The binder covers a mostly helical surface on the N-terminal DNA-binding domain of an iron-dependent repressor from Eubacteriales, reaching into the target's C-terminal tail. It is a nanobody of 126 residues, numbered sequentially rather than by an antibody scheme. Nothing here has been assayed; all structures and binding effects are computed.

Target sequence: MLTYAQKKYLFAIYRLGQTGGVISSSDVSRLVGVSKASTVKMTQRLSDEGYILKEPYGKISLTDAGIKASSALFSSCLILCDFLKNRVGIDEKEADEDAVRIVAQVSENTVDKLVRFALGDAVNA

Starting nanobody: QVQLVESGGGPVEAGGSLRLSCAASGRTFRILMLAWFRQAPGKEREFLSVLYKALDEASIADSVKGRFTMSRDPAKITVYLQMNGLKPEDTAVYYCAAQTGGRSLKKDKEDGYDDWGQGTQVTVSS

Folding the sequences together gives this model.
Amino acid sequence: MLTYAQKKYLFAIYRLGQTGGVISSSDVSRLVGVSKASTVKMTQRLSDEGYILKEPYGKISLTDAGIKASSALFSSCLILCDFLKNRVGIDEKEADEDAVRIVAQVSENTVDKLVRFALGDAVNA
Amino acid sequence: QVQLVESGGGPVEAGGSLRLSCAASGRTFRILMLAWFRQAPGKEREFLSVLYKALDEASIADSVKGRFTMSRDPAKITVYLQMNGLKPEDTAVYYCAAQTGGRSLKKDKEDGYDDWGQGTQVTVSS
Repeated sequence: MLTYAQKKYLFAIYRLGQTGGVISSSDVSRLVGVSKASTVKMTQRLSDEGYILKEPYGKISLTDAGIKASSALFSSCLILCDFLKNRVGIDEKEADEDAVRIVAQVSENTVDKLVRFALGDAVNA
Repeated sequence: QVQLVESGGGPVEAGGSLRLSCAASGRTFRILMLAWFRQAPGKEREFLSVLYKALDEASIADSVKGRFTMSRDPAKITVYLQMNGLKPEDTAVYYCAAQTGGRSLKKDKEDGYDDWGQGTQVTVSS
């Protein structure tokens, strides 16, 4: 089960991978806004749990499990951001920030139910 | 934009099986939902199934439940439609479609889907 911190790192790694470039621990540290020591510790934990691979020269890549987990988290963020913006009336910047907070900090069961609610007719049948 | 390419269609005998594939490329990280539709000659497009990317969960239309299943390859943005017990009335062009958000999400309405593949023909002989 992913912790809040693990989700933040997976978000960062997934976003960095979308640019097509090499993902380094330095880039992760900068994007997450934490020390290099914290980044090394967390990336080792994510590697031990099978979400990333540590490669030569400080390169990081997502495993299949890592891609699945981070893609689902990112998709949940997009759904909740759209809901907050278009149904609740939150401005775009705040909606994006709050969607990330919800997905990363709220229990998985609650996020699942919120995503299902935000999808509305798209999932209720 | 997302580009979708269907494959795996063709002729098949009644009672047979086919597995359709839909490969996505482009801005695939933006995909929220991937769906299969079909259109028989002279008919409107019919919703068959949808995969909710955030839930890693599929929903299947009642008309094909028990015969068709939808799945995906987690390492690729590729979804599959496994079709078993095929009947002549399943003859149609099968389409893959994606919703990337920015408007009201709709499970089974074609006007909710932003990107469509070219379609793949399935022909079931009696």

Each trial is compared with the parent, the best design so far. Substitutions are always in the binder.

Could L55D with K107V tighten the predicted hold? In the binder, Leu55 of CDR2 packs on the target's Val115 and Arg116, and Lys107 of CDR3 lies against its Ala122.

No, the predicted hold is looser, and the pair is dropped. No reliable pose emerges. A charge beside the target's nonpolar Val115 may be costly, but either substitution could be responsible.

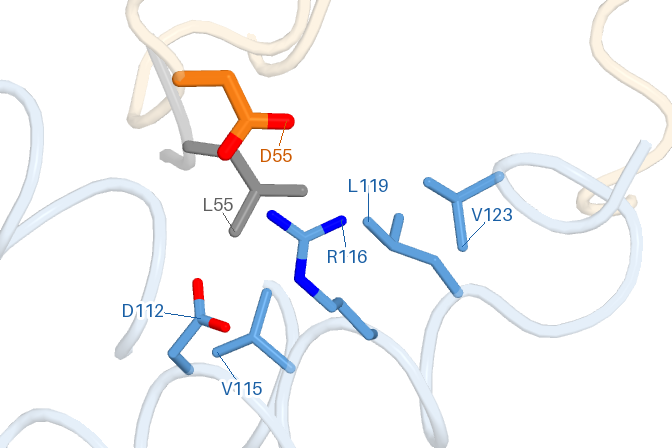
L55D near the target's Val115, Arg116 and Leu119, with the variant overlaid on the parent's pose (old side chain gray, new one orange, target residues blue). Only one of the repeated predictions is pictured each time, with dashes for its possible hydrogen bonds; the description keeps to bonds found in a majority of the models.

In which direction does D56T shift predicted affinity? The binder's Asp56, in CDR2, has no consistent contact with the target.

Sharply downward, so Asp56 stays. The variant finds no dependable placement, a result the parent's contacts do not explain.

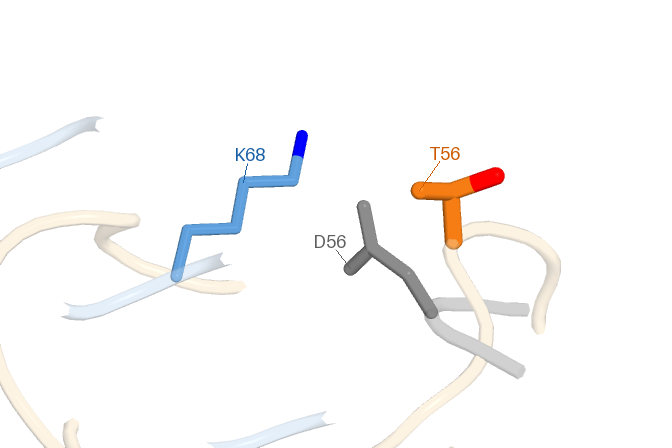
D56T and the target's Lys68, with the variant overlaid on the parent's pose.

Does K53I give better modelled affinity than the parent has? Lys53, in the binder's CDR2, hydrogen-bonds to the target's Ser71 and rests on its Ser75.

Yes, far better, and this becomes the parent. Ile53 packs against both serines. The binder's framework Arg72 now hydrogen-bonds to Ser71, while its Pro74 leaves the target's Lys68. A compact nonpolar side chain probably covers these small residues without the cost of burying a charge.

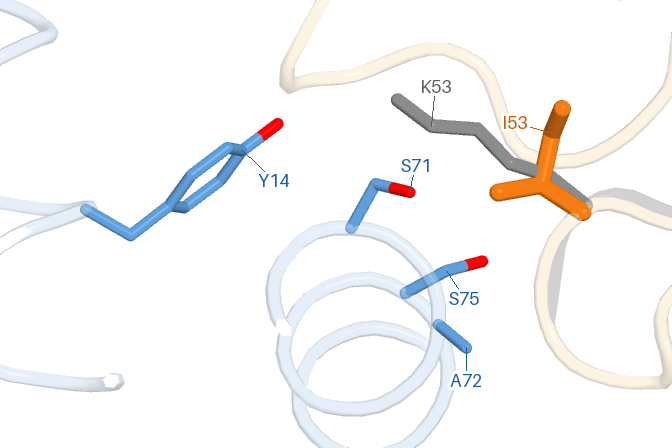
K53I beside the target's Ser71, Ala72 and Ser75.

Is F29V with E57N expected to increase affinity? The binder's Phe29, in CDR1, sits against the target's Tyr14, Gln18 and Phe74, and its Glu57, in CDR2, forms a salt bridge with the target's Arg116.

No, a large decrease is expected, and the parent stands. The binding position becomes uncertain. Valine lacks the broad face of a ring and asparagine lacks the charge, so both losses may contribute.

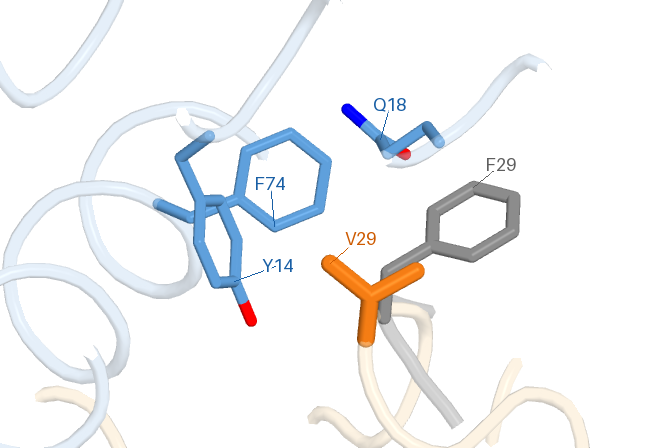
F29V with the target's Tyr14, Gln18 and Phe74.

What is the predicted consequence of G101P with L105F? Both lie in the binder's CDR3, where Gly101 makes no lasting contact and Leu105 only grazes the target's Leu119 and Ala122.

Modelled binding is enhanced, and both substitutions carry forward. Pro101 meets the target's Leu78, and Phe105 lies across its Ile79, Asp82 and Leu119, although the binder's Met33 loses contact with Ala122. The ring probably buries more nonpolar surface, and proline may stiffen the loop; their shares cannot be separated.

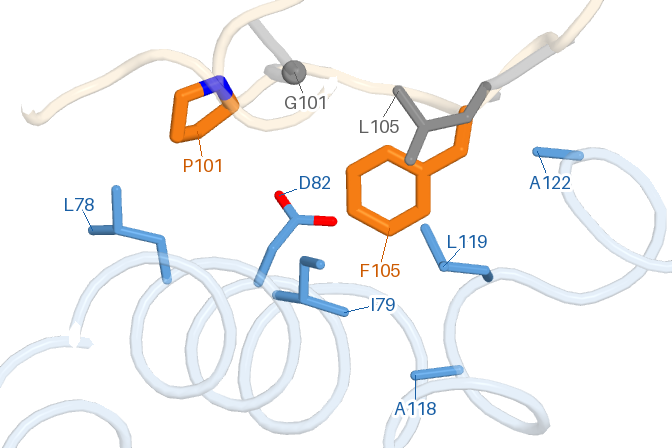
L105F and G101P among the target's Leu78, Ile79, Asp82 and Leu119.

Suppose Y52N and I53H go into CDR2 together: what happens to predicted binding? The binder's Tyr52 packs on the target's Ala122 and Val123 and hydrogen-bonds to the Ala122 backbone, while its Ile53 covers the target's Ser71 and Ser75.

Predicted binding falls steeply, and neither is kept. No convincing complex forms. Asparagine is probably too short to replace tyrosine, and histidine may be too polar or too wide for the serine patch.

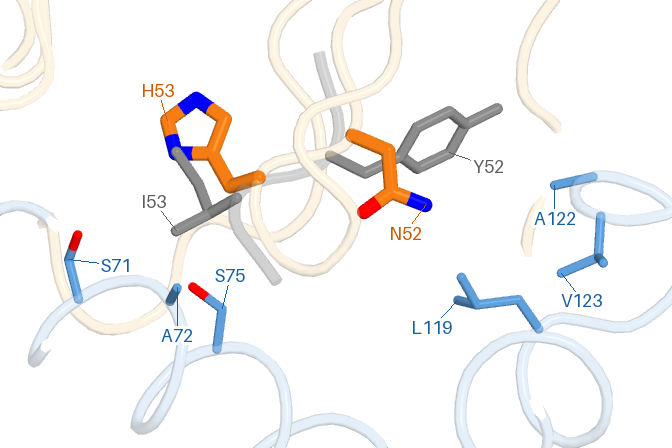
Y52N and I53H with the target's Ser71, Ser75, Ala122 and Val123.

Could D56W with G102Y give a tighter computed hold? In this parent the binder's Asp56 forms a salt bridge with the target's Lys68, and Gly102 of CDR3 brushes the target's Asp82.

No, the computed hold is much looser, and the parent remains. The pose shifts, leaving Trp56 without a stable partner. Tyr102 packs on the target's Gly17, Ile23 and Leu62 and hydrogen-bonds to the Leu62 backbone, but the binder's Leu32 loses Ile79 and its Tyr52 loses Ala122. The new contacts apparently cannot repay those given up.

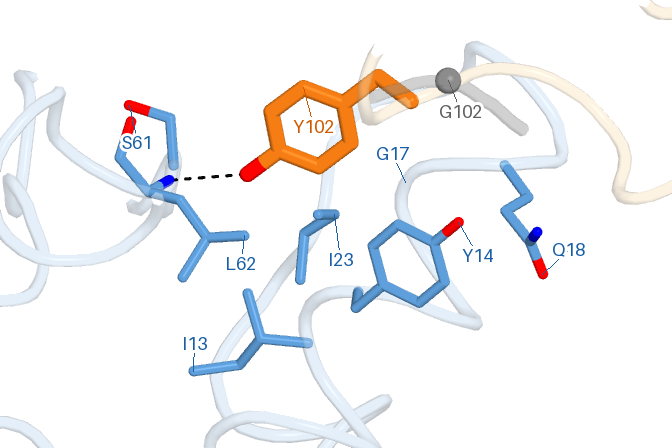
G102Y near the target's Gly17, Ile23 and Leu62, with the parent overlaid on the variant's pose.

Which way does E57D move predicted affinity? The binder's Glu57 pairs with the target's Arg116.

Affinity likely drops, so glutamate stays. Asp57 still forms the salt bridge, so the contacts alone do not account for the decline. Being one methylene shorter, it may reach the arginine with poorer geometry.

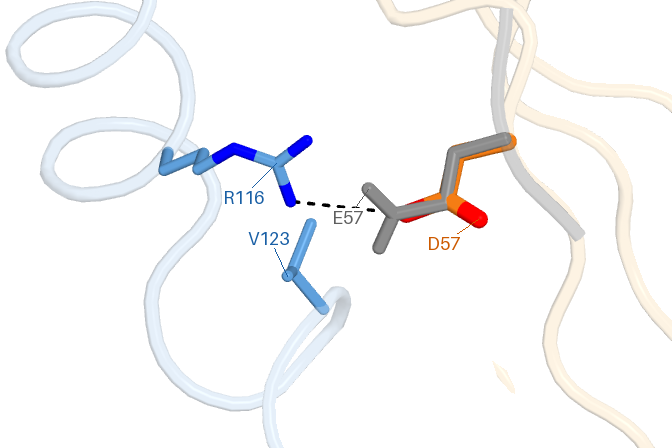
E57D with the target's Arg116 and Val123.

Does I31Y with I53F improve on the parent's modelled affinity? The binder's Ile31, in CDR1, just skims the target's Ser75, and its Ile53 packs on Ser71 and Ser75.

No, modelled affinity is far poorer, and both are discarded. The binder sits differently, with neither ring holding a steady contact. The helix face may lie too close to admit aromatic bulk, though this pair cannot show which ring is at fault.

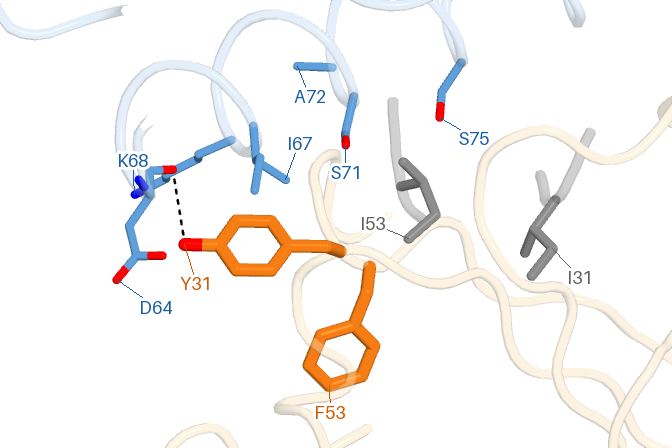
I53F and I31Y with the target's Lys68, Ser71, Ala72 and Ser75.

Is L55D by itself expected to raise affinity? The binder's Leu55 still rests on the target's Val115 and Arg116.

No, a large decrease is expected, and it is rejected. Again no trustworthy pose appears, now from this substitution alone. Despite the arginine nearby, the site seems to need nonpolar packing, probably against Val115 and the arginine's carbon chain.

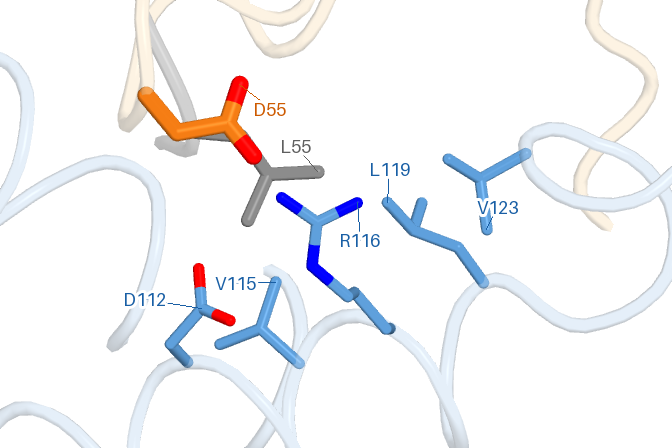
L55D near the target's Asp112, Val115 and Arg116, with the variant overlaid on the parent's pose.

How does F29D with G102Y affect computed binding? The binder's Phe29 contacts the target's Tyr14, Gln18 and Phe74, and its Gly102 lies at the edge of the target's Asp82.

Computed binding is greatly reduced, leaving the parent in place. In an altered pose, Asp29 has no consistent contact and Tyr102 lies on the target's Tyr14, Gly17 and Leu62. Both Tyr102 variants move, suggesting that the ring is ill suited to the original arrangement, but each also removes another contact.

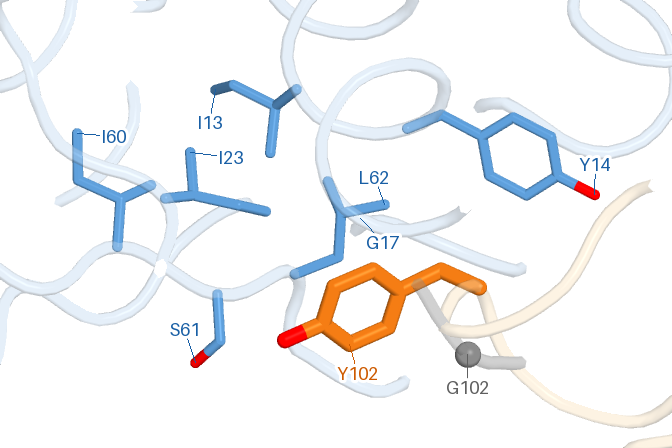
G102Y near the target's Tyr14, Gly17 and Leu62, with the parent overlaid on the variant's pose.

If F105L and K106Y enter CDR3, what happens to predicted binding? The binder's Phe105 spans the target's Ile79, Asp82 and Leu119, while its Lys106 hardly reaches Ala122.

Predicted binding decreases, and the pair is set aside. Leu105 packs on the target's Ala122 and makes a backbone hydrogen bond with Val123; Tyr106 packs on Val123 and Ala125 and bonds to the Ala125 backbone. The binder's Tyr52 trades Ala122 for Leu119, and its Phe29 loses Tyr14. Gripping the tail seems a poor exchange for packing on the helices.

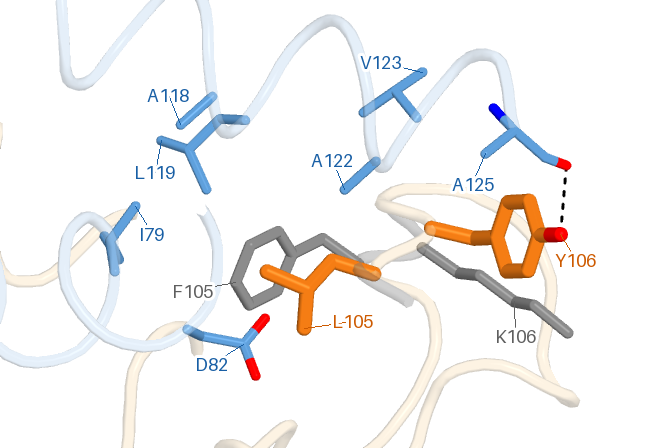
F105L and K106Y with the target's Ile79, Leu119, Ala122, Val123 and Ala125.

Could E57V tighten the modelled hold? The binder's Glu57 supplies the salt bridge to the target's Arg116.

No, the modelled hold loosens greatly, and Glu57 is retained. Val57 packs on the target's Arg116 and Leu119 in a different pose, with no salt bridge. Since aspartate costs less than valine, charge probably matters most here, with length a refinement.

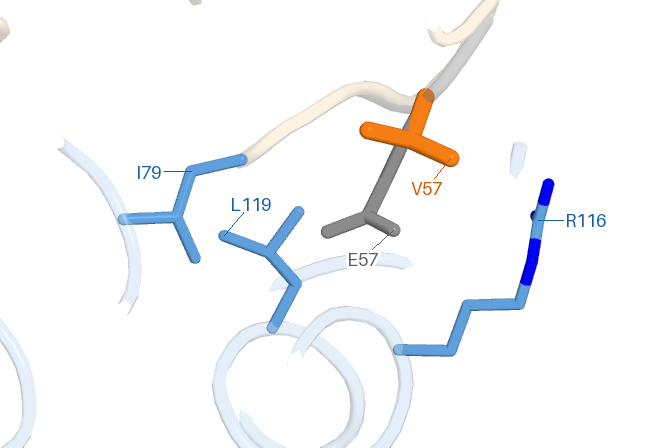
E57V with the target's Ile79, Arg116 and Leu119, with the parent overlaid on the variant's pose.

Where do L32Q and Y52V take predicted affinity? The binder's Leu32, in CDR1, packs on the target's Ser75, Leu78 and Ile79, and its Tyr52 holds Ala122 and Val123.

Far downward, so the parent is unchanged. Gln32 keeps only Ile79, and Val52 scarcely reaches the target's Leu119. The binder's Met33 regains Ala122, but its Phe29 loses Tyr14, Pro101 loses Leu78 and Phe105 loses Ile79. A polar amide on a greasy patch and a shortened side chain at 52 plausibly loosen the wider interface together.

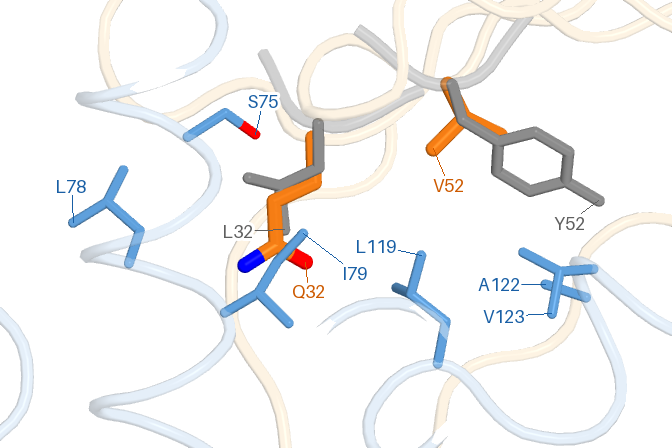
L32Q and Y52V with the target's Leu78, Ile79, Leu119 and Ala122.

Does L32I with L55F give better predicted affinity than the parent has? The binder's Leu32 touches the target's Ser75, Leu78 and Ile79, and its Leu55 touches Val115 and Arg116.

Yes, predicted affinity is better, and this is the new parent. Ile32 keeps Leu78 and Ile79 but leaves Ser75, while Phe55 adds Leu119 and Val123 to leucine's partners. The binder's Pro101 now packs on the target's Asp82, which also hydrogen-bonds to the binder's Gly102 backbone. Wider nonpolar coverage is a plausible reason, though neither substitution is tested alone.

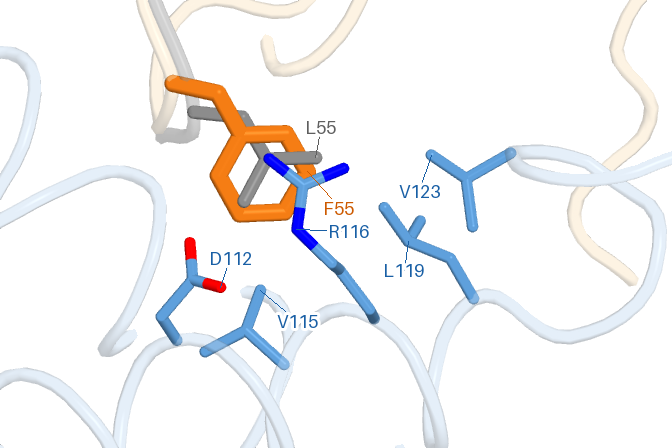
L55F among the target's Val115, Arg116, Leu119 and Val123.

Is I32F expected to increase affinity? The binder's Ile32 rests on the target's Leu78 and Ile79.

No, a large decrease is expected, and isoleucine stays. Phe32 keeps Ile79 and reaches the target's Leu119 but gives up Leu78. With both leucine and isoleucine accommodated here, the ring is probably the wrong size or shape.

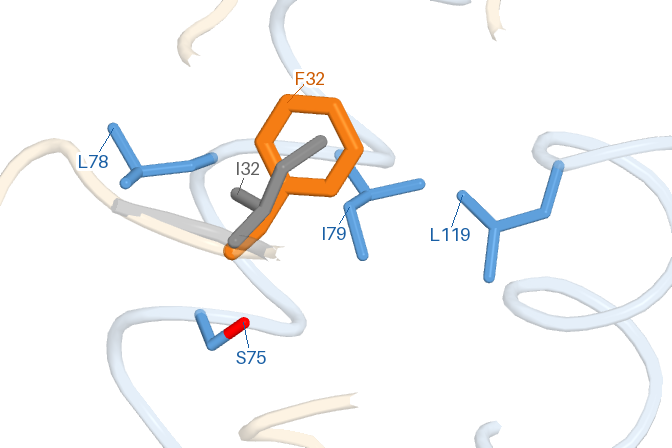
I32F with the target's Ser75, Leu78, Ile79 and Leu119.

The best design overall carries L32I, K53I, L55F, G101P and L105F. Its predicted binding is far better than the starting nanobody's, and its interface is modelled with confidence.

Final nanobody: QVQLVESGGGPVEAGGSLRLSCAASGRTFRIIMLAWFRQAPGKEREFLSVLYIAFDEASIADSVKGRFTMSRDPAKITVYLQMNGLKPEDTAVYYCAAQTPGRSFKKDKEDGYDDWGQGTQVTVSS

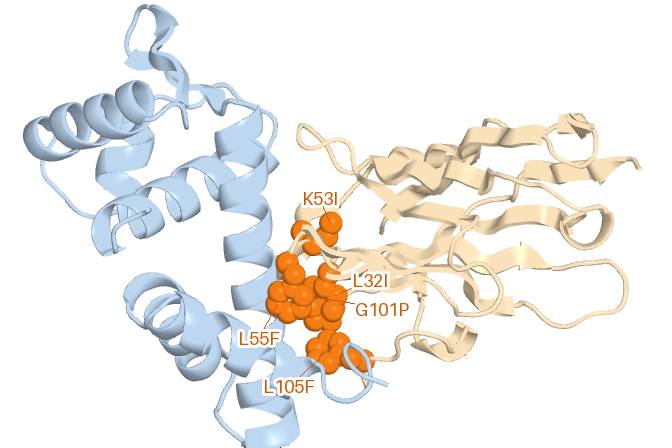
The final complex, with the target pale blue, the binder pale orange and the side chains that differ from the start as orange spheres.

On this target, the predictions favor nonpolar side chains sized to their sites. Binder position 53 suits isoleucine over the target's Ser71 and Ser75, and position 32 suits isoleucine or leucine against Leu78 and Ile79. Phenylalanines at 55 and 105 cover the broader surface around the target's Leu119, with the binder's Pro101 on Leu78, although these arrive in paired substitutions. The predictions also favor keeping the binder's Phe29 against Gln18 and Phe74, and its Tyr52 on Ala122 and Val123.

Among polar contacts, they favor the binder's Glu57 opposite the target's Arg116, Asp56 opposite Lys68, and Arg72 beside Ser71. They argue most directly against aspartate at 55, threonine at 56, phenylalanine at 32, and a shorter or uncharged residue at 57. On evidence from pairs alone, they also discourage rings at 31, 53, 56 and 102, smaller residues at 29 and 52, and new contacts that come at the price of the established pose.